# Antibody variants against a Nocardia DUF6968 protein

The target was a DUF6968 domain-containing protein from Nocardia, possibly a single domain of it. The site spanned several strands, a helical face and nearby loops.

Target sequence: MAGWNQLFIAQRELRRGPGSPILVSIGLPYKVDSSTWRAPVRIEGIQDDDPFDEAASGSDSVEALINSLKLIAAVTDSWNVDNSITWNDKTDLGFSPS

Starting antibody Fv: VH: EVQLVESGGGLVKPGGSLRLSCAASGFDFEYQWMHWVRQTPEKRLEWVATISHDGGSTYFPDSVKGRFTISRDNAKNSLYLQMNSLRAEDTAVYYCARGLPGSPYSPTYDLDVWGQGTTVTVSS VL: DIVMTQTPLSLSVTPGQPASISCKSSQRPLRIKDYLRFNWYLQKPGQSPQLLIYYIIILASGVPDRFSGSGSGTDFTLKISRVEAEDVGVYYCMQEVDSRLTFGGGTKVEIK

The two are predicted to dock like this:
């Protein structure tokens, strides 16, 4: 796949029953311009062969990473209304600190 | 510094044509999806056109489809809107806007940079 | 076609008090990844619109944390915990579905 060579720096495997796992990946933040950083987010296995490929922005790489975790929490919460998705057999997927 | 500067607005009669330009600087224009959004005299914001980073995909609302064409020249860091068969309801301030860059396979619609706008008036 | 309805149309707020703006979408997107594509924009007097919040909850760079977004499905809310003079202007919601962008009608926020 052209253009997917970004370095993934963190990953988490989630499960939905006996099927293929859901893979959540965070990529290395990159600078877009003098005031904007992006941290890529890829989530595979939620919908067939249509991965969720997005990114969160920040004024530096740390803010972009923090926002990428917020994005992941929003996506996985929206998918997990029936609690069918688990991480280490728990329905708390660990992206939404409380 | 990231900047978008629109030009080419003016007064035109119904049925006429006008071409708007948007000059981009301070970022890698060739990686960005670009958009046109207009603001009516009633201050409503209306999306007008979208073009992918390489120009391979374009999108329009039904209100302008078939009348407006969006294009870009990545070598000149320029975005264009060709407006044909203009109507009174096309009167607006026209903004070009940058979508935040996403992954290489995802469009981006988070319009984080807007130009100052160029005014188009369609009047008899 | 999606219609985005904002309430109230205008809001006059005493400085330091909270404000809340509602945006309702006429349709829930079919795909789960699409309904997160919801933004708030602020247009200050005499200025172009600026991105305030994207993906419902994420603050754009430089936006103070007195702003927050929430919502799901068809109902979305922007809150300002303590309105300041610099917050005056017109707030617009926006949703993207299938490469079509739809803005709400706007909510004018003024200082009382």
């Amino acid at each position: 796949m052209a253009g997917w060579n970004q370095l993934f720096i963190a990953q988490r495997e989630l499960r939905r029953g006996p099927g293929s796992p859901i893979l959540v990946s965070i990529g290395l933040p990159y600078k877009v311009d003098s005031s904007t950083w992006r941290a890529p987010v890829r989530i595979e296995g939620i919908q067939d062969d249509d991965p969720f490929d997005e990114a969160a922005s920040g004024s530096d790489s740390v803010e972009a990473l923090i926002n990428s975790l917020k994005l992941i929490a929003a996506v996985t919460d929206s998918w997990n209304v029936d609690n069918s998705i688990t991480w280490n057999d728990k329905t708390d997927l660990g992206f939404s600190p409380s | 510094e990231v900047q978008l500067v629109e030009s080419g607005g003016g007064l035109v009669k119904p049925g006429g044509s006008l071409r708007l330009s948007c000059a981009a600087s301070g970022f890698d224009f060739e990686y960005q999806w670009m958009h046109w959004v207009r603001q009516t005299p009633e201050k409503r914001l209306e999306w007008v056109a979208t073009i992918s980073h390489d120009g391979g995909s374009t999108y329009f609302p039904d209100s302008v489809k078939g009348r407006f064409t969006i294009s870009r020249d990545n070598a000149k860091n320029s975005l264009y809107l060709q407006m044909n068969s203009l109507r009174a309801e096309d009167t607006a301030v026209y903004y070009c806007a940058r979508g935040l860059p996403g992954s290489p396979y995802s469009p981006t619609y988070d319009l984080d940079v807007w130009g100052q706008g160029t005014t188009v008036t369609v009047s008899s | 076609d999606i219609v985005m309805t904002q309430t109230p149309l205008s809001l006059s707020v005493t400085p330091g008090q909270p404000a809340s703006i509602s945006c309702k979408s006429s349709q829930r997107p079919l795909r789960i990844k699409d309904y997160l594509r919801f933004n708030w924009y602020l247009q200050k007097p005499g200025q172009s619109p600026q991105l305030l919040i994207y993906y419902i909850i994420i603050l754009a760079s430089g936006v103070p944390d007195r702003f927050s977004g929430s919502g799901s499905g068809t109902d979305f809310t922007l809150k300002i915990s303590r309105v300041e003079a610099e917050d005056v202007g017109v707030y617009y919601c926006m949703q993207e579905v299938d490469s079509r962008l739809t803005f709400g009608g706007g909510t004018k926020v003024e200082i009382k």

No experiment stands behind the structures or binding outcomes described here; all are predictions. Binder residues are marked HC (heavy chain) or LC (light chain), and unmarked residues belong to the target. Numbering is sequential along each chain.

## The edges of the target's strands

Round 1 tested LC Y54H, at a framework tyrosine that hydrogen-bonded to the S57 backbone. Our model suggested enhanced recognition of the target, and the variant became the current lead. The histidine only grazed R38 and S57, but HC D110 gained a salt bridge with R38, and LC I32 and LC L36 reached F52. The benefit may therefore have been indirect.

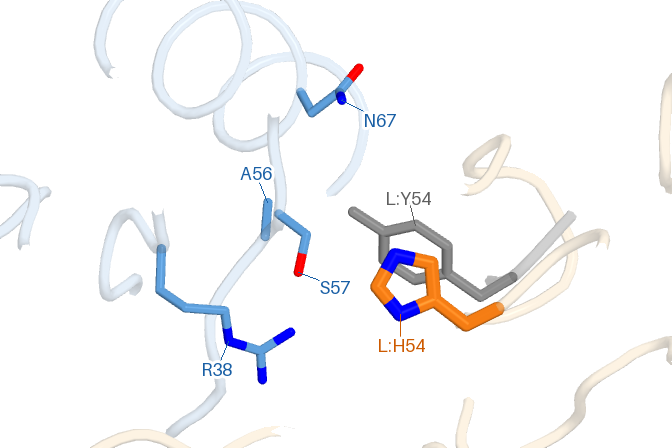
LC Y54H near R38, A56, S57 and N67, with the old side chain gray, the new one orange and target residues blue. The close-ups each come from a single predicted structure, whose polar contacts are dashed; the text counts only contacts that most of the models share.

Round 2 tested LC S61T, at a serine that brushed S35 and S59. The predicted grip neither tightened nor loosened, and the lead was kept. Threonine rested against S59, apparently burying too little to matter.

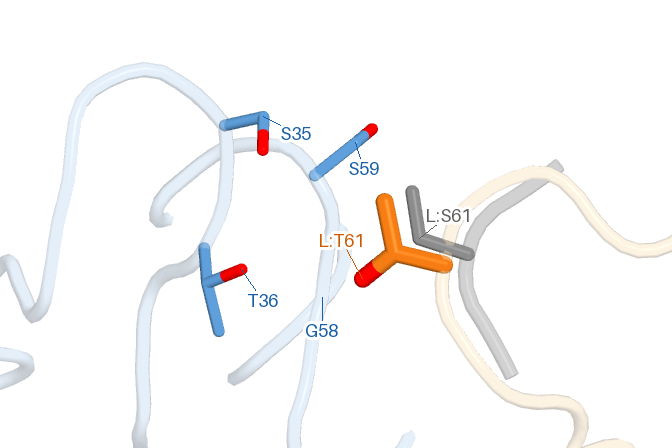
LC S61T near target S35 and S59.

In round 3, HC F27R replaced a phenylalanine in marginal contact with V32 and D33. The change made a poorer predicted binder than the current lead and was dropped. Arginine found no stable partner, HC V2 left D33, and HC D112 approached that like charge. Removing the ring may have disturbed the binder's surface around D33.

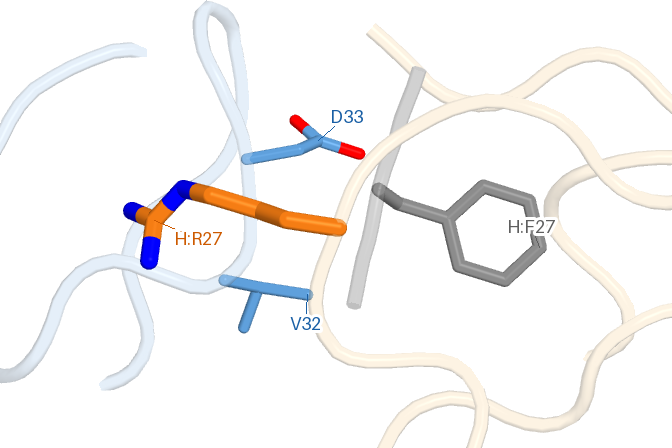
HC F27R near target V32 and D33.

Round 4 tested HC P101L, where proline lay against V32 and its backbone hydrogen-bonded to R38. The modelled binder was no more or less sticky, so proline stayed. Leucine met W4 and made a backbone bond to Y30, seemingly an even trade.

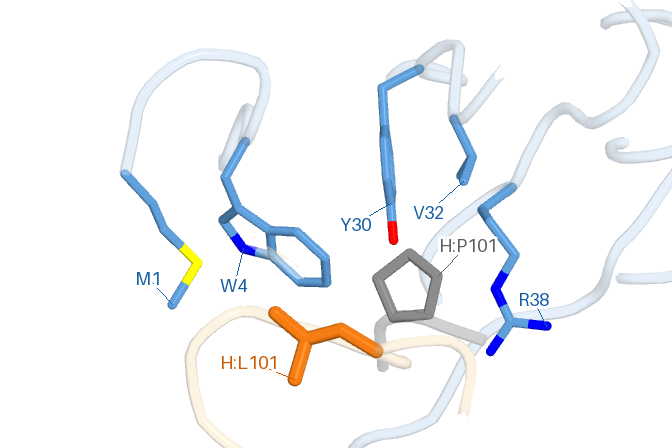
HC P101L near target W4, Y30, V32 and R38.

## The helical face and the strands beside it

Round 5 introduced LC L36F in CDR-L1, where leucine touched F52, L71 and V75. Estimated affinity was far higher, and the variant became the current lead. The ring lay along A74, V75 and S78, while LC I57 and LC I58 gained contact with the same helix. A broader nonpolar side chain probably covered this surface more fully.

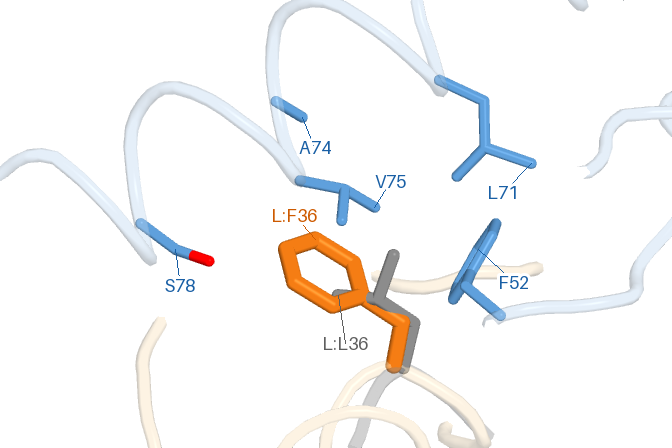
LC L36F near target F52, L71, A74, V75 and S78.

Round 6 tested HC T108S, at a threonine that scarcely reached R38. Our model suggested no effect on recognition, and the lead stood. Serine had no lasting contact, so the lost methyl group probably contributed little.

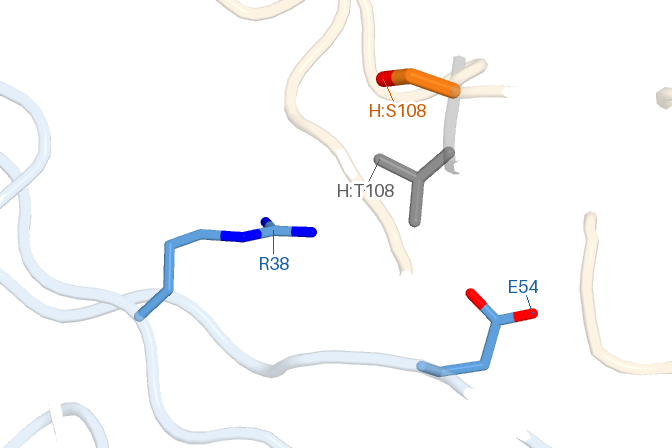
HC T108S near target R38 and E54.

Round 7 combined HC S106R with LC I58H. The serine had hydrogen-bonded to the D53 backbone, and the isoleucine had lain against N67, K70 and L71. The predicted grip loosened sharply, and both changes were discarded. Arginine touched D53 without that bond, while histidine kept the helix contacts and bonded to the L71 backbone. The lost bond or a polar ring beside L71 could have been responsible.

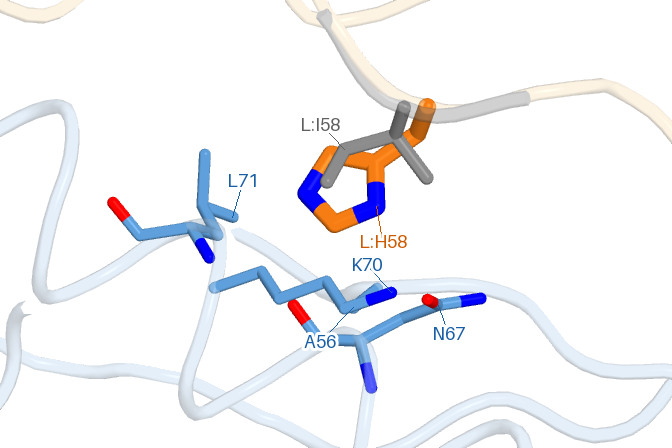
LC I58H near target N67, K70 and L71.

Round 8 paired HC G102Y, at a glycine skimming W4, Y30 and R38, with LC F36L, at the ring on A74, V75 and S78. The pair made a far poorer predicted binder and was not kept. Tyrosine lay across D53, E54 and A55, while leucine held only V75. Round 5 implicated the loss of phenylalanine, but the tyrosine's share remained unknown.

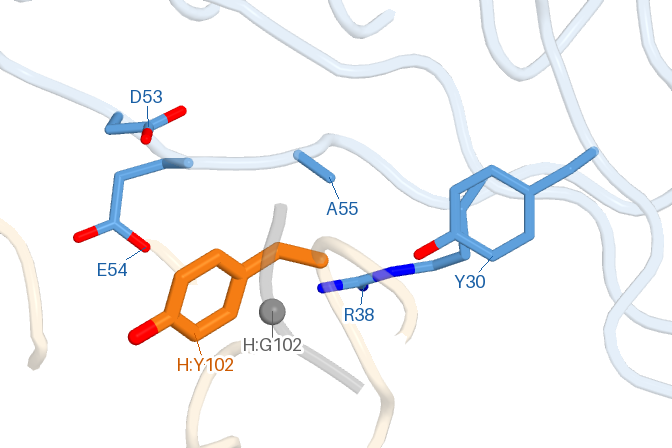
HC G102Y near target Y30, R38, D53, E54 and A55.

Round 9 combined HC D110E, at the salt bridge to R38, with LC H54Y, at a histidine now resting on S57. Together they rendered the modelled binder stickier, and both entered the current lead. Glutamate kept the bridge, tyrosine regained its S57 backbone bond, and CDR-L1 added contacts with Q47, F52 and W79. Because histidine had been preferred in round 1, glutamate's longer reach was a plausible cause, though it was never tested alone.

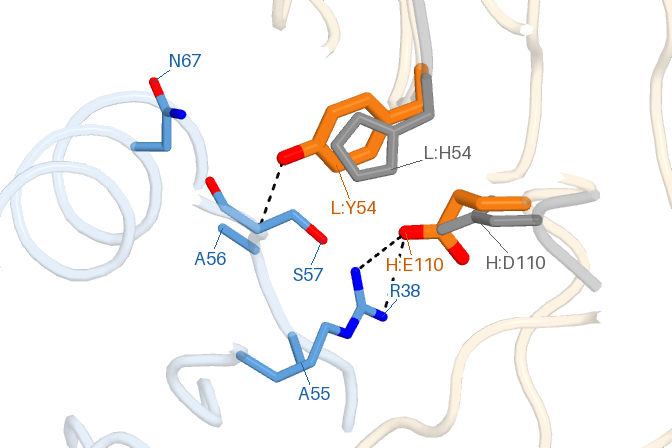
LC H54Y and HC D110E near target R38 and S57.

Round 10 tested HC P104T, at a proline lying against W4 and Q6. Estimated affinity was close to that of the current lead, which was retained. Threonine touched G3 instead, suggesting that the target's N-terminal loop accepted either arrangement.

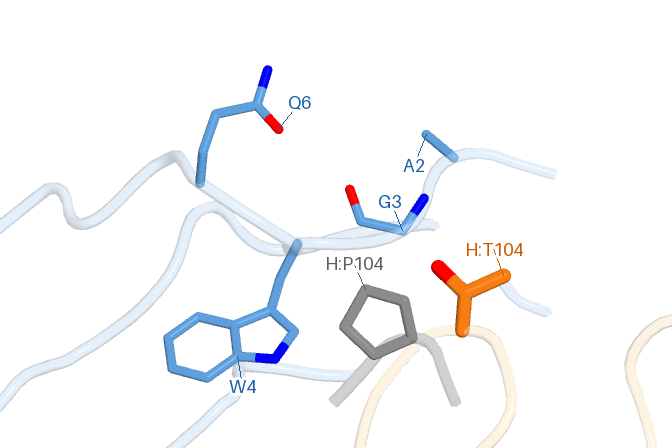
HC P104T near target G3, W4 and Q6.

In round 11, LC Y54T replaced the tyrosine that touched S57 and bonded to its backbone. Our model suggested unchanged recognition, and tyrosine stayed. Threonine made no persistent contact, which implied that this bond was dispensable.

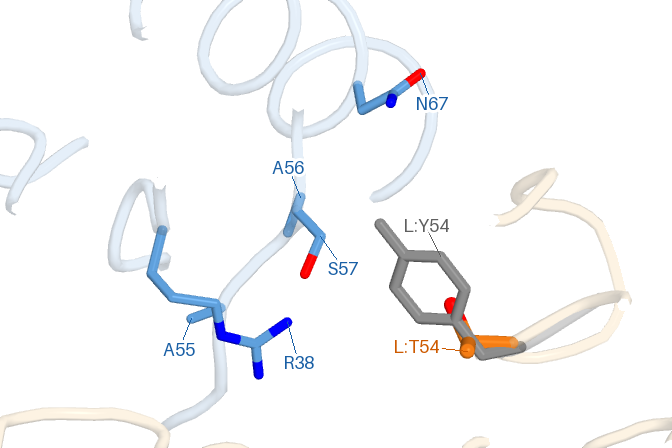
LC Y54T near target R38, A56 and S57.

## CDR-L1 and CDR-H1

Round 12 paired HC F27A, at the fringe of V32 and D33, with LC F36S, where the ring now contacted F52, A74, V75, S78 and W79. The predicted grip loosened greatly, and the pair was dropped. Alanine had no stable contact, serine kept only V75, and neighboring CDR-L1 contacts with Q47 and W79 disappeared. Uncovering the hydrophobic patch was a likely cause, although the HC change may have contributed.

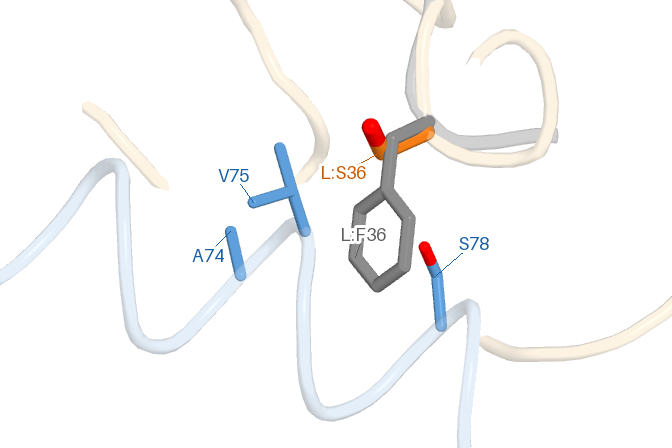
LC F36S near target A74, V75 and S78, with the old binder overlaid on the new pose.

Round 13 tested LC K33S, at a lysine leaning on F52. The variant was predicted to be an equivalent binder and was not adopted. Serine hydrogen-bonded to E54, perhaps offsetting the loss of that packing and of the bond between HC T108 and R38.

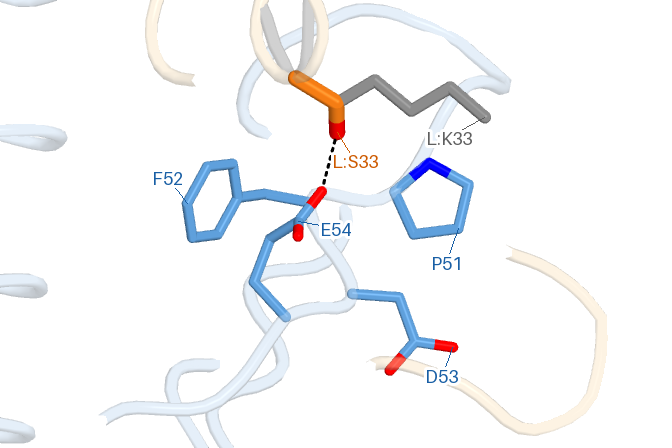
LC K33S near target F52 and E54.

In round 14, LC F36R replaced the ring bridging F52 and the helix. The modelled binder became far less sticky, so phenylalanine stayed. Arginine touched V75 and hydrogen-bonded to S78, but CDR-L1 lost contacts with Q47, F52 and W79. A large charged side chain apparently could not stand in for a nonpolar ring.

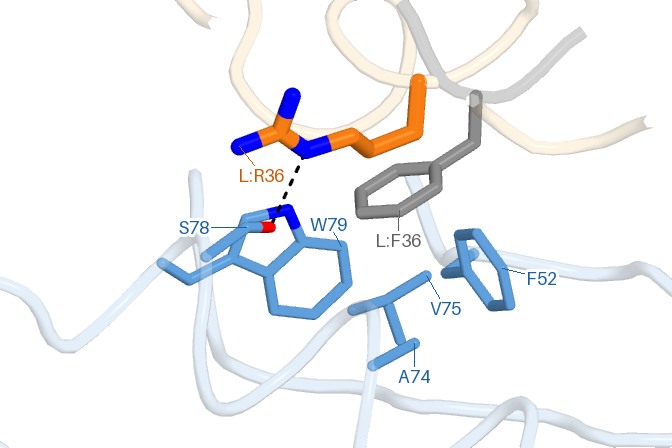
LC F36R near target F52, A74, V75, S78 and W79.

Round 15 tested HC Y31D, at a tyrosine lightly touching M1 and A2. Estimated affinity was about level with the current lead, which stood. Aspartate hydrogen-bonded to the A2 backbone, probably at a spot too exposed for the bond to add much.

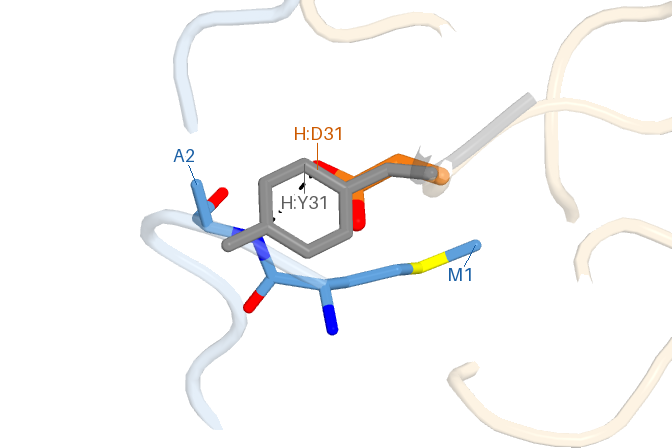
HC Y31D near target M1 and A2.

## CDR-H3 and the LC loops

Round 16 combined HC L100Q and HC P101L. The leucine had rested on R38, and the proline on Y30 and V32 with a backbone bond to R38. Our model suggested no effect on recognition, and neither change was kept. Both R38 contacts survived while the proline's packing vanished, suggesting that these side chains were replaceable.

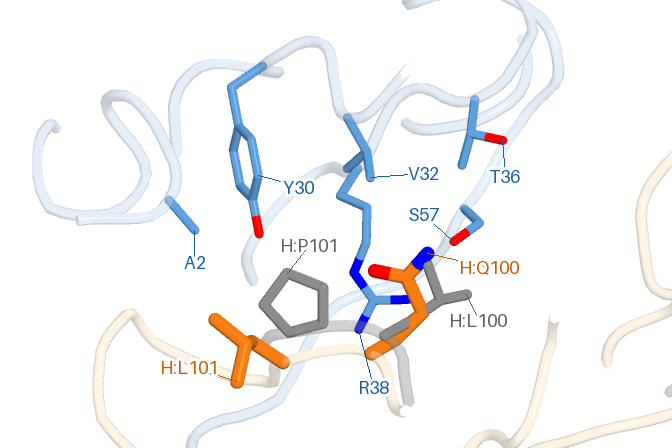
HC L100Q and HC P101L near target Y30, V32 and R38.

Round 17 paired HC R98F, at the salt bridge to D33, with LC Y35V, at a tyrosine against W79. The predicted grip loosened severely, and the lead was unchanged. Neither new side chain held the target. Losing the charge pair, the aromatic contact or both could explain the decline.

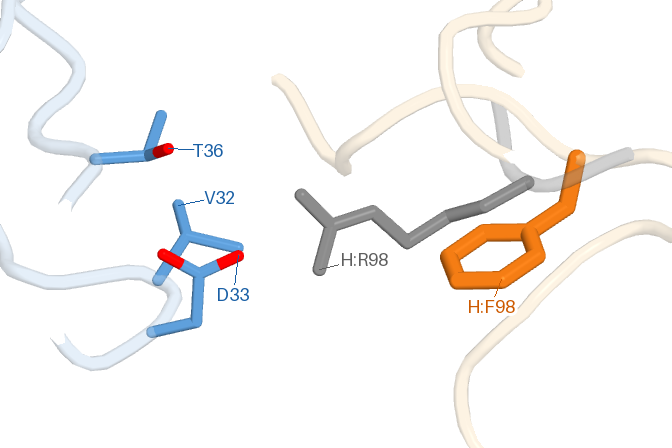
HC R98F near target V32, D33 and T36.

Round 18 combined HC P104E, at the proline on W4 and Q6, with LC I58Y, at the isoleucine on N67 and L71. The result was a far poorer predicted binder and was discarded. Glutamate kept only Q6, while tyrosine lay against K70 and L71 and bonded to their backbones. Since HC position 104 had tolerated threonine, crowding at LC position 58 was plausible, but the new charge could also have been costly.

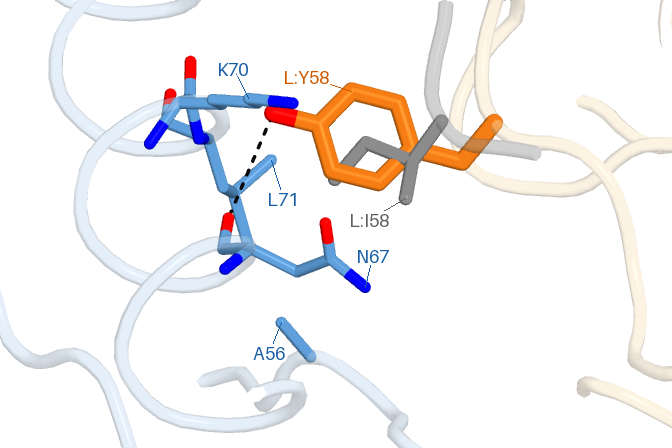
LC I58Y near target N67, K70 and L71.

## The whole interface

The best design was the round 9 variant, predicted to bind far better than the start. It carried LC L36F and HC D110E, with LC Y54 restored.

Final sequence: VH: EVQLVESGGGLVKPGGSLRLSCAASGFDFEYQWMHWVRQTPEKRLEWVATISHDGGSTYFPDSVKGRFTISRDNAKNSLYLQMNSLRAEDTAVYYCARGLPGSPYSPTYELDVWGQGTTVTVSS VL: DIVMTQTPLSLSVTPGQPASISCKSSQRPLRIKDYFRFNWYLQKPGQSPQLLIYYIIILASGVPDRFSGSGSGTDFTLKISRVEAEDVGVYYCMQEVDSRLTFGGGTKVEIK

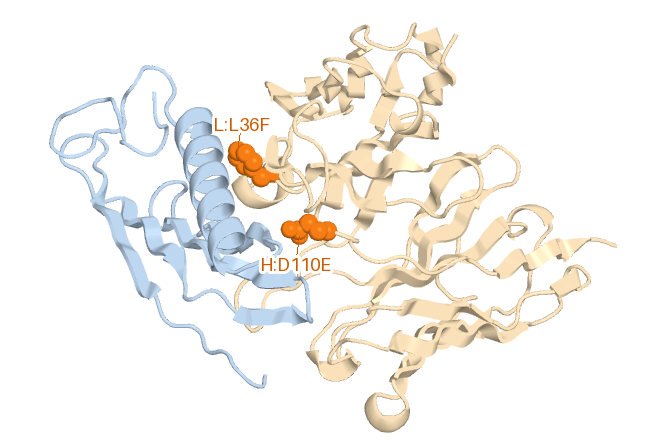
The final complex, with the target pale blue, the binder pale orange and side chains that differ from the start as orange spheres.

The predictions most clearly favored a nonpolar aromatic ring at LC position 36, covering F52 and the helix from A74 to W79 alongside LC I32 and LC Y35. Leucine and arginine were much poorer there, as was a double change containing serine. Around that patch, the favored design matched charges: HC E110 with R38, HC R98 with D33, LC R31 with D50 and LC R37 with E54. None of these pairs was tested in isolation.

The predictions also favored phenylalanine over arginine at HC position 27. Paired changes argued, less certainly, for keeping HC R98, HC G102, HC S106 and LC Y35, and for avoiding polar rings in place of LC I58 or an acid at HC position 104. HC positions 31, 100, 101 and 108 and LC positions 33, 54 and 61 tolerated the substitutions tried. On the helical face, every variant whose new side chain added a hydrogen bond fared far worse, so the predictions favored close nonpolar packing there.